Side-chain substitutions in a minibinder against a Myxococcota serine protease

The target was a serine protease from Myxococcota, possibly represented here by a single domain. Its binding site combined strand surfaces with loops bearing charged and hydrophobic side chains.

Target sequence: MPVTVDNSGDIETFCQNSPVSVGDPIRLVFRAYEEATAPFNVRIRSPGGKVIFERVLRELPTGQPQSAPAVEFSASAAGEYRLEIKQLYGKQRGEAVLHVRLS

Starting binder sequence: MPFSPLQQELMRLLDEYQQALERRRRSGKSSREEARELRRRIFEALDQLSDSELERLQRLFWEEEESQ

In silico complex, binder last:
């Protein structure tokens, strides 16, 4: 299941496990500018626009890809998943479009 | 419902950190050590917050931003 990511904004999203094995969740990591501090909110919308994931992150290593996923979610359909990530108290934010293909 | 002392401390620390960043951007006179200490204290406060306390702050910050 190939997953490609188009980023905009201050915070970038990366798919850690593309192509995603059948039955596995999509695993995401994030990168923000060094001065960004937690907490962060992450929200993911399905291709139909429904919020399918929302979580506050207490921790986001800045400036470096991390080895452990910050977010895991399962895609039930192919299409464009829209992710927003924002500092709860601060100015840094990001948007990502996750292009999920079943084959 | 009033915020807990820990939530209030976290909000105060977050505000102090943003002010320190703004002073550095404006004049360049902010101490790096001050910023590191504030980040450390923010992390400690976040580690102690319950999920419920954190979720309540999330709702506040999202609602405040959208109303502006």
């Amino acid at each position: 299941m190939p997953v490609t990511v188009d980023n905009s904004g201050d915070i970038e999203t990366f798919c850690q496990n593309s192509p995603v094995s059948v039955g596995d969740p999509i695993r995401l990591v994030f990168r923000a500018y060094e001065e960004a501090t937690a907490p962060f909110n992450v929200r993911i919308r399905s291709p139909g626009g429904k919020v399918i994931f929302e979580r506050v992150l207490r921790e986001l290593p800045t400036g470096q890809p991390q080895s452990a996923p910050a977010v895991e979610f399962s895609a039930s359909a192919a299409g464009e998943y829209r992710l927003e990530i924002k500092q709860l108290y601060g100015k840094q934010r990001g948007e990502a479009v996750l292009h999920v293909r079943l084959s | 419902m009033p915020f807990s002392p820990l939530q209030q401390e976290l909000m105060r620390l977050l505000d102090e950190y943003q002010q320190a960043l703004e002073r550095r951007r404006r004049s360049g006179k902010s101490s790096r050590e001050e910023a590191r200490e504030l980040r450390r204290r923010i992390f400690e406060a976040l580690d102690q917050l319950s999920d419920s306390e954190l979720e309540r702050l999330q709702r506040l910050f999202w609602e405040e931003e959208e109303s502006q």

On the target, Asn41, Glu54, Val56 and Lys86 lay in strands, while Glu34 through Pro39, Arg58, Leu88 and Tyr89 lay in loops. The 68-residue binder met this surface with three helices. Each design was made from the best one so far, termed the incumbent. All structures and effects on binding described here were computed predictions, not laboratory measurements.

1. Versus the starting design, the L14N and F61Y variant was predicted to be the weaker binder. Binder Leu14, in helix 1, had rested against target Pro39 and Tyr89, and binder Phe61, in helix 3, against target Leu88 and Tyr89. The variant could not be placed reliably. Added polarity may have suited this hydrophobic patch poorly, but neither substitution could be blamed alone.

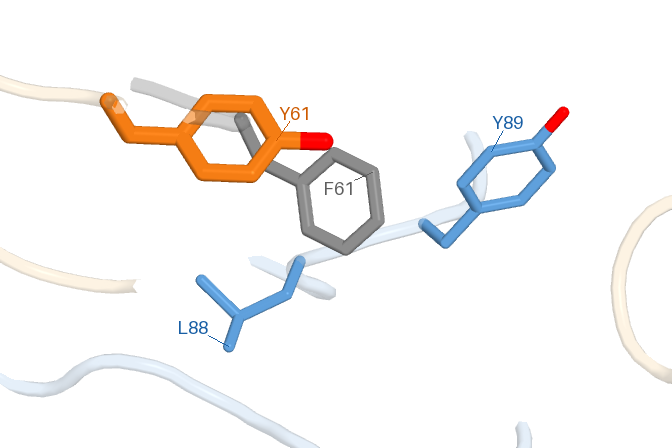
F61Y near target Leu88 and Tyr89, with the variant overlaid on the earlier pose, the old side chain gray, the new one orange and target residues blue. Each close-up shows one of several predicted models, with close polar atoms joined by dashes; the text follows the consensus of the predictions, so the two can differ.

2. For Q58K with F61L, both in helix 3, the prediction was enhanced binding. Binder Gln58 had hydrogen-bonded to target Asn41 and Glu54; lysine formed a salt bridge with that glutamate and lay along target Asn41, Val56 and Leu88. Binder Leu61 retained target Leu88 but lost Tyr89. Lysine's hydrocarbon stem and charged tip plausibly suited this mixed surface, although its effect was not isolated. This design became the incumbent.

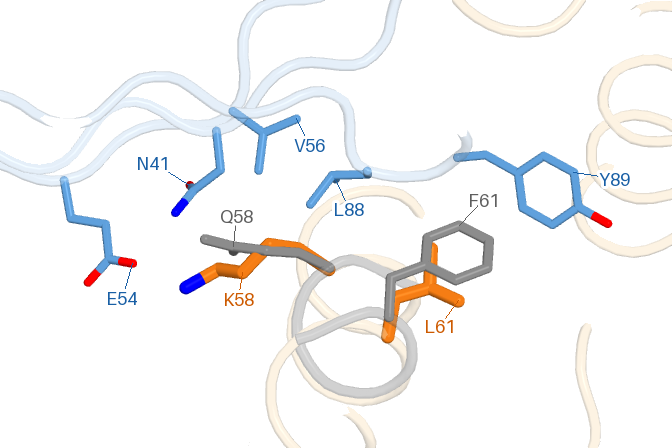
Q58K and F61L with target Asn41, Glu54, Val56, Leu88 and Tyr89.

3. When D47R and W62Q were introduced, binding was predicted to improve, and both were carried forward. Binder position 47, in helix 2, only grazed target Arg58 before and after. In helix 3, tryptophan had covered target Asn41, Arg43, Lys86 and Leu88, whereas glutamine made only glancing contacts. Binder Lys58 exchanged packing for a hydrogen bond with target Asn41, and binder Glu66 lost a salt bridge to target Arg43. These contacts did not clearly explain the gain.

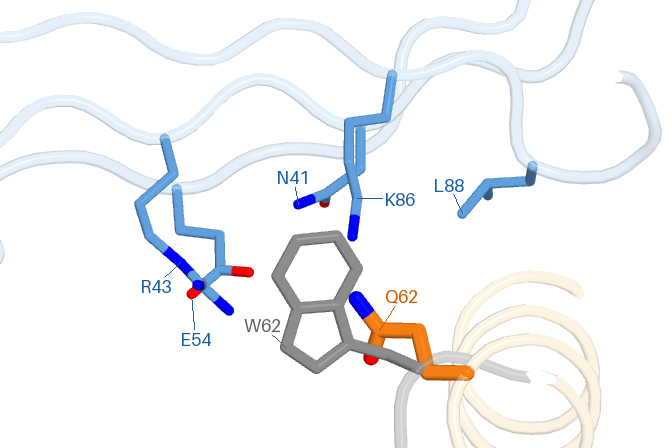
W62Q with target Asn41, Arg43, Glu54, Lys86 and Leu88.

4. Against the incumbent, the L14A variant was modelled as the weaker binder. Alanine still reached target Tyr89 but no longer Pro39. Binder Asp15 lost its hydrogen bond and packing with that tyrosine, and binder Gln18 its packing, although binder Leu57 gained a contact there. A methyl group was perhaps too small to keep helix 1 seated around the ring.

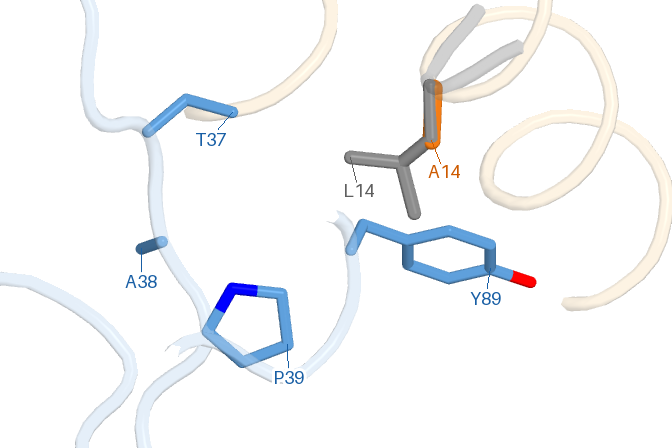
L14A with target Thr37, Ala38, Pro39 and Tyr89.

5. For Y17F, in helix 1, the prediction was essentially unchanged binding, and the incumbent stood. Phenylalanine gave up the hydrogen bond to the backbone of target Glu35, but stayed against Glu35 and Thr37 and added Ala36 in the same loop. In this setting the ring appeared to matter more than its hydroxyl.

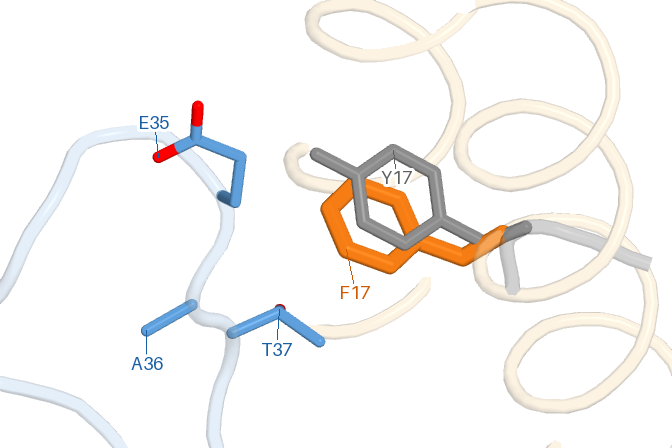
Y17F with target Glu35, Ala36 and Thr37.

6. With L54Q and K58N introduced into helix 3, binding was expected to weaken greatly. Binder Leu54 had lain against target Val56 and Arg58, while binder Lys58 had engaged target Asn41, Glu54, Val56 and Leu88. No dependable arrangement emerged for the variant. Removing a hydrophobic side chain and a salt bridge together probably undermined this helix's hold, though their shares were unknown.

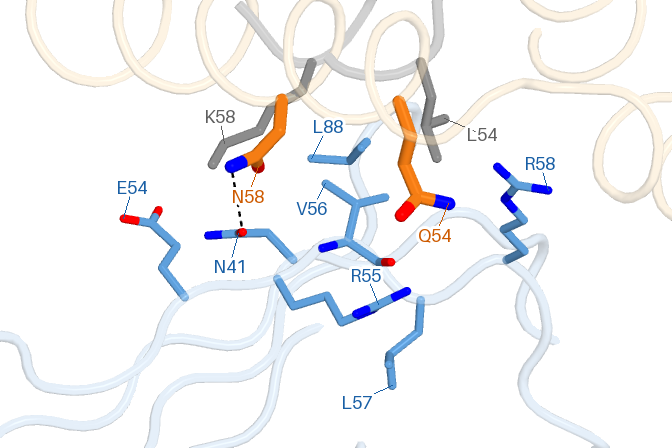
K58N and L54Q with target Asn41, Glu54 through Arg58, and Leu88.

7. Versus the incumbent, the Y17L variant was predicted to be a far weaker binder. Leucine kept target Thr37 but lost both packing and hydrogen bonding with Glu35. Along helix 1, binder Leu21 also left that glutamate, and binder Met11 and Asp15 no longer pressed against target Tyr89. New contacts from binder Arg39 and Lys58 did not compensate. Since phenylalanine had been tolerated, the missing aromatic ring was the likely cause.

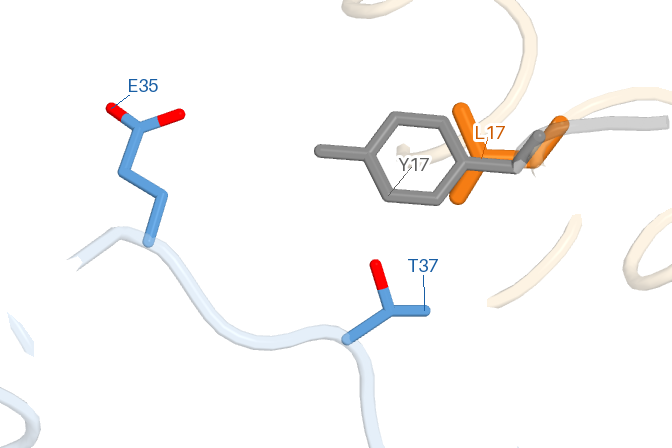
Y17L with target Glu35 and Thr37.

8. For F43L with Q62F, the computed verdict was little change in binding. In helix 2, binder Phe43 had leaned on target Glu59, whereas leucine only brushed target Ala38, Arg58 and Glu59. Binder Phe62 restored packing against target Asn41, Lys86 and Leu88. The changes may have offset each other, or both may have mattered little; neither was kept.

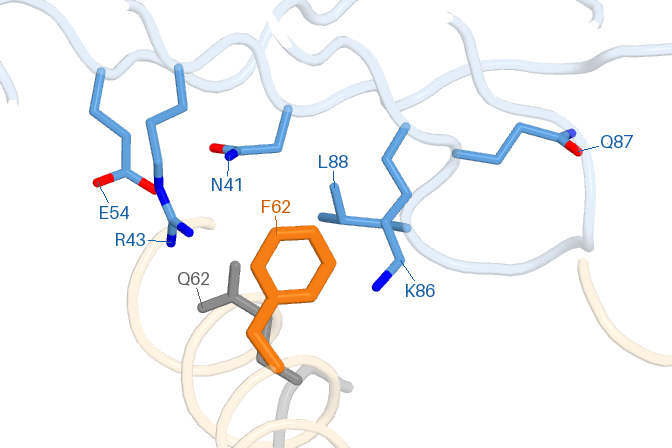
Q62F with target Asn41, Arg43, Glu54, Lys86, Gln87 and Leu88.

9. When L14Y and L21A were introduced into helix 1, predicted binding weakened sharply. Binder Tyr14 retained target Pro39 and Tyr89, adding Thr37 and a hydrogen bond to the Ala38 backbone. However, binder Ala21 lost target Glu35, which binder Arg39 now touched, and binder Met11, Asp15 and Gln18 lost their packing against target Tyr89. The larger ring may have displaced the helix, although the truncation at position 21 could also have been responsible.

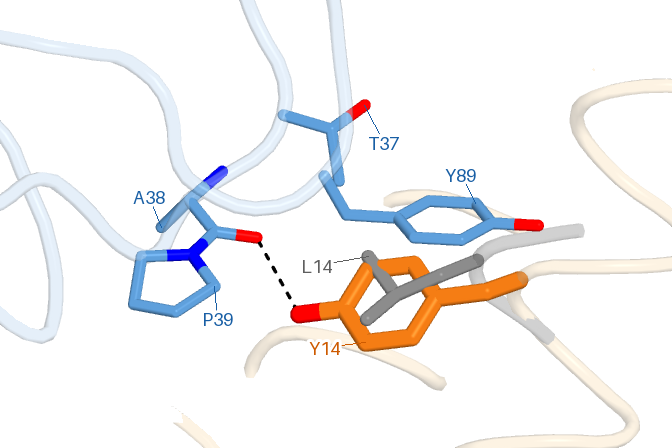
L14Y with target Thr37, Ala38, Pro39 and Tyr89.

10. Against the incumbent, the L14V and F43D variant was modelled as the stronger binder, and replaced it. Valine touched only target Tyr89, and aspartate made no lasting target contact. Binder Leu54 now covered target Pro39, binder Lys58 settled against target Asn41, and binder Arg39 hydrogen-bonded to the target Ala36 backbone. Binder Tyr17 lost its hydrogen bond, and Gln18 its packing. Because alanine had also relinquished Pro39 and fared worse, valine's branched bulk or the accompanying aspartate may have made the difference.

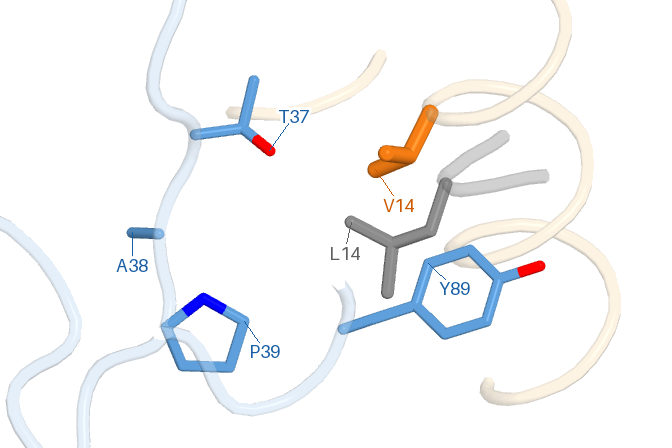
L14V with target Thr37, Ala38, Pro39 and Tyr89.

11. For L49M, in the loop between helices 2 and 3, the prediction was enhanced binding, and it was carried forward. The residue's backbone hydrogen bond to target Arg58 was unchanged. Farther away, binder Tyr17 moved from target Glu35 to Glu34, gaining a hydrogen bond to its backbone, and binder Leu21 also reached Glu34. The benefit therefore seemed indirect, as the local contact did not explain it.

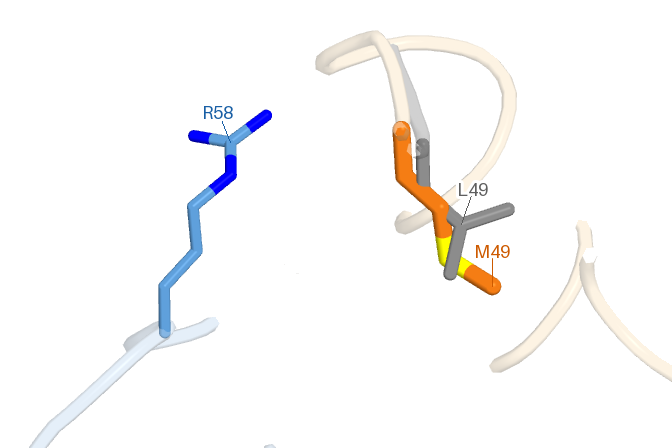
L49M with target Arg58.

12. With Q18E introduced into helix 1, binding was expected to weaken greatly. Binder Gln18 by then hydrogen-bonded to the backbone of target Glu35, whereas glutamate held no stable contact. Binder Tyr17 and Leu21 both lost target Glu34, the tyrosine returning to Glu35. Glutamate resembles glutamine in shape but lacks its hydrogen-bond donor, and its charge was probably repelled by this acidic loop.

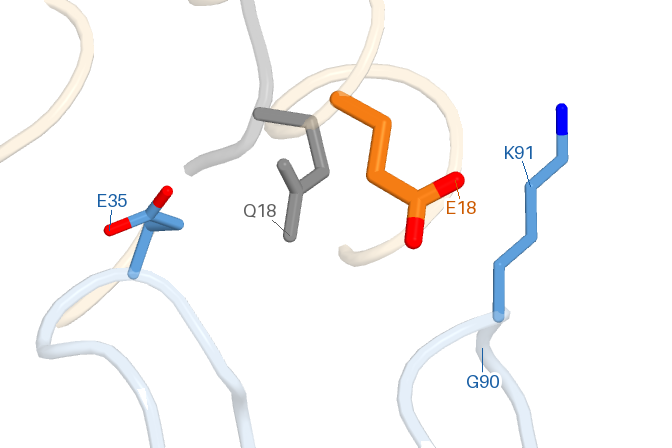
Q18E with target Glu35, Gly90 and Lys91.

13. Versus the incumbent, the R39K and D51E variant was predicted to be about as good a binder, and was not adopted. In helix 2, lysine stayed against target Thr37 but lost arginine's hydrogen bonds to the target backbone at Glu34 and Ala36. In helix 3, glutamate preserved the salt bridge to target Arg58. Conserving both charges appeared sufficient.

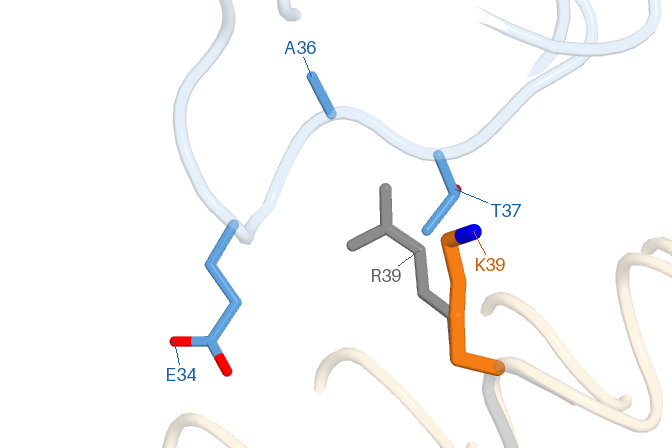
R39K with target Glu34, Ala36 and Thr37.

14. For E65K, near the end of helix 3, the computed verdict was no appreciable effect on binding, so the incumbent remained. Glutamate had scarcely reached target Lys86, and lysine placed a like charge near it. Flexible side chains at an interface rim can often avoid one another, which may explain the tolerance.

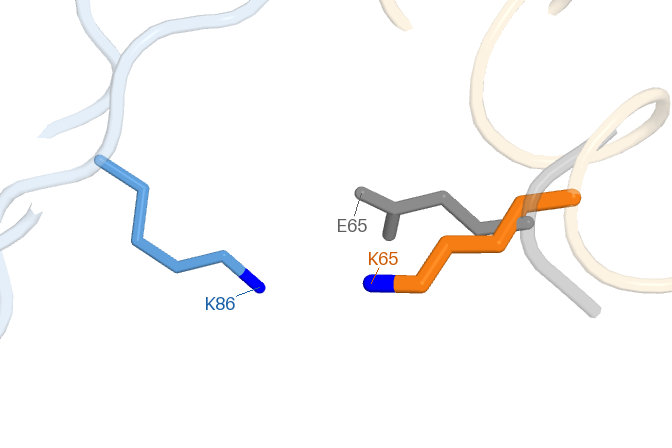
E65K with target Lys86.

15. When Y17F and E65K were introduced together, binding was predicted to weaken. Binder Phe17 lacked the hydrogen bond to target Glu34 and shifted to Glu35, while binder Lys65 approached the like charge of target Arg93. Binder Leu21, Arg25 and Arg39 respectively lost Glu34 packing, a Glu35 salt bridge and Thr37 packing on the target. Each substitution had been neutral alone, but Y17F was assessed on an earlier incumbent. The hydroxyl may since have gained importance, or two small costs may have accumulated.

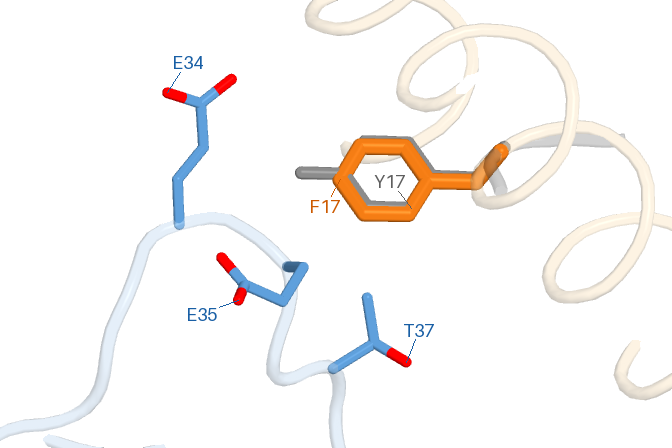
Y17F with target Glu34, Glu35 and Thr37.

16. For R25K with R39H, the prediction was roughly unchanged binding, and neither was retained. Lysine, in helix 1, maintained the salt bridge to target Glu35. Histidine merely skimmed target Thr37 and lost the hydrogen bonds to the target backbone at Glu34 and Ala36, again suggesting that these were dispensable.

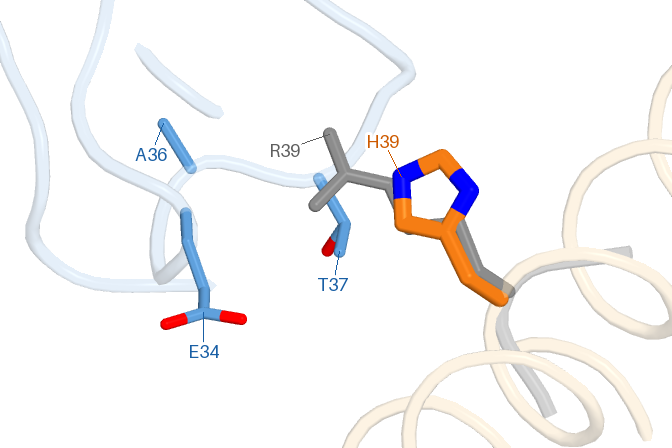
R39H with target Glu34, Ala36 and Thr37.

The best design overall was design 11, carrying L14V, F43D, D47R, L49M, Q58K, F61L and W62Q. It was predicted to bind far better than the starting design, and its interface was modelled with confidence.

Final binder sequence: MPFSPLQQELMRLVDEYQQALERRRRSGKSSREEARELRRRIDEALRQMSDSELERLKRLLQEEEESQ

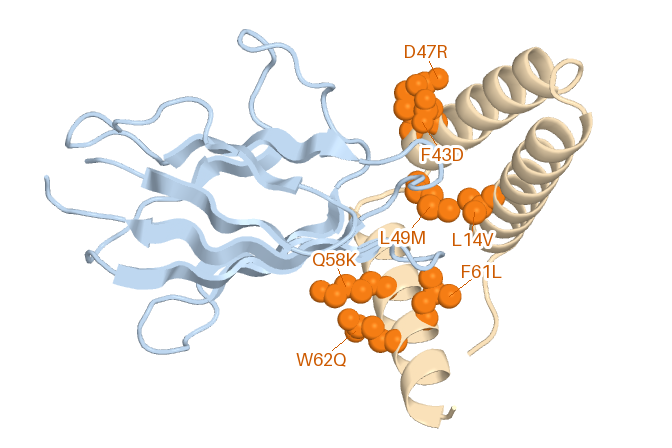
The whole final complex, with the target pale blue, the binder pale orange and side chains differing from the start as orange spheres.

The predictions favored a binder engaging three neighbouring regions. At the target's acidic Glu34 and Glu35 loop, they favored an aromatic residue at binder position 17, preferably tyrosine, and a neutral glutamine at 18, accompanied by Leu21 and positive charges at 24 and 25. Around target Tyr89 and Leu88, they favored moderately sized hydrophobic side chains at binder positions 14 and 61, alongside Met11 and a hydrogen-bonding Asp15. Across the strands and adjoining loops, the preferred arrangement placed binder Leu46 and Leu54 over target Pro39, binder Lys58 against target Glu54, and an acid at binder position 51 against target Arg58. Methionine was preferred to leucine at binder position 49, while positions 39, 62 and 65 tolerated variation.

The predictions disfavored glutamate at binder position 18, leucine at 17 and alanine at 14. On the less certain evidence of paired substitutions, they also argued against asparagine or tyrosine at 14, and against replacing both Leu54 and Lys58 with neutral polar residues.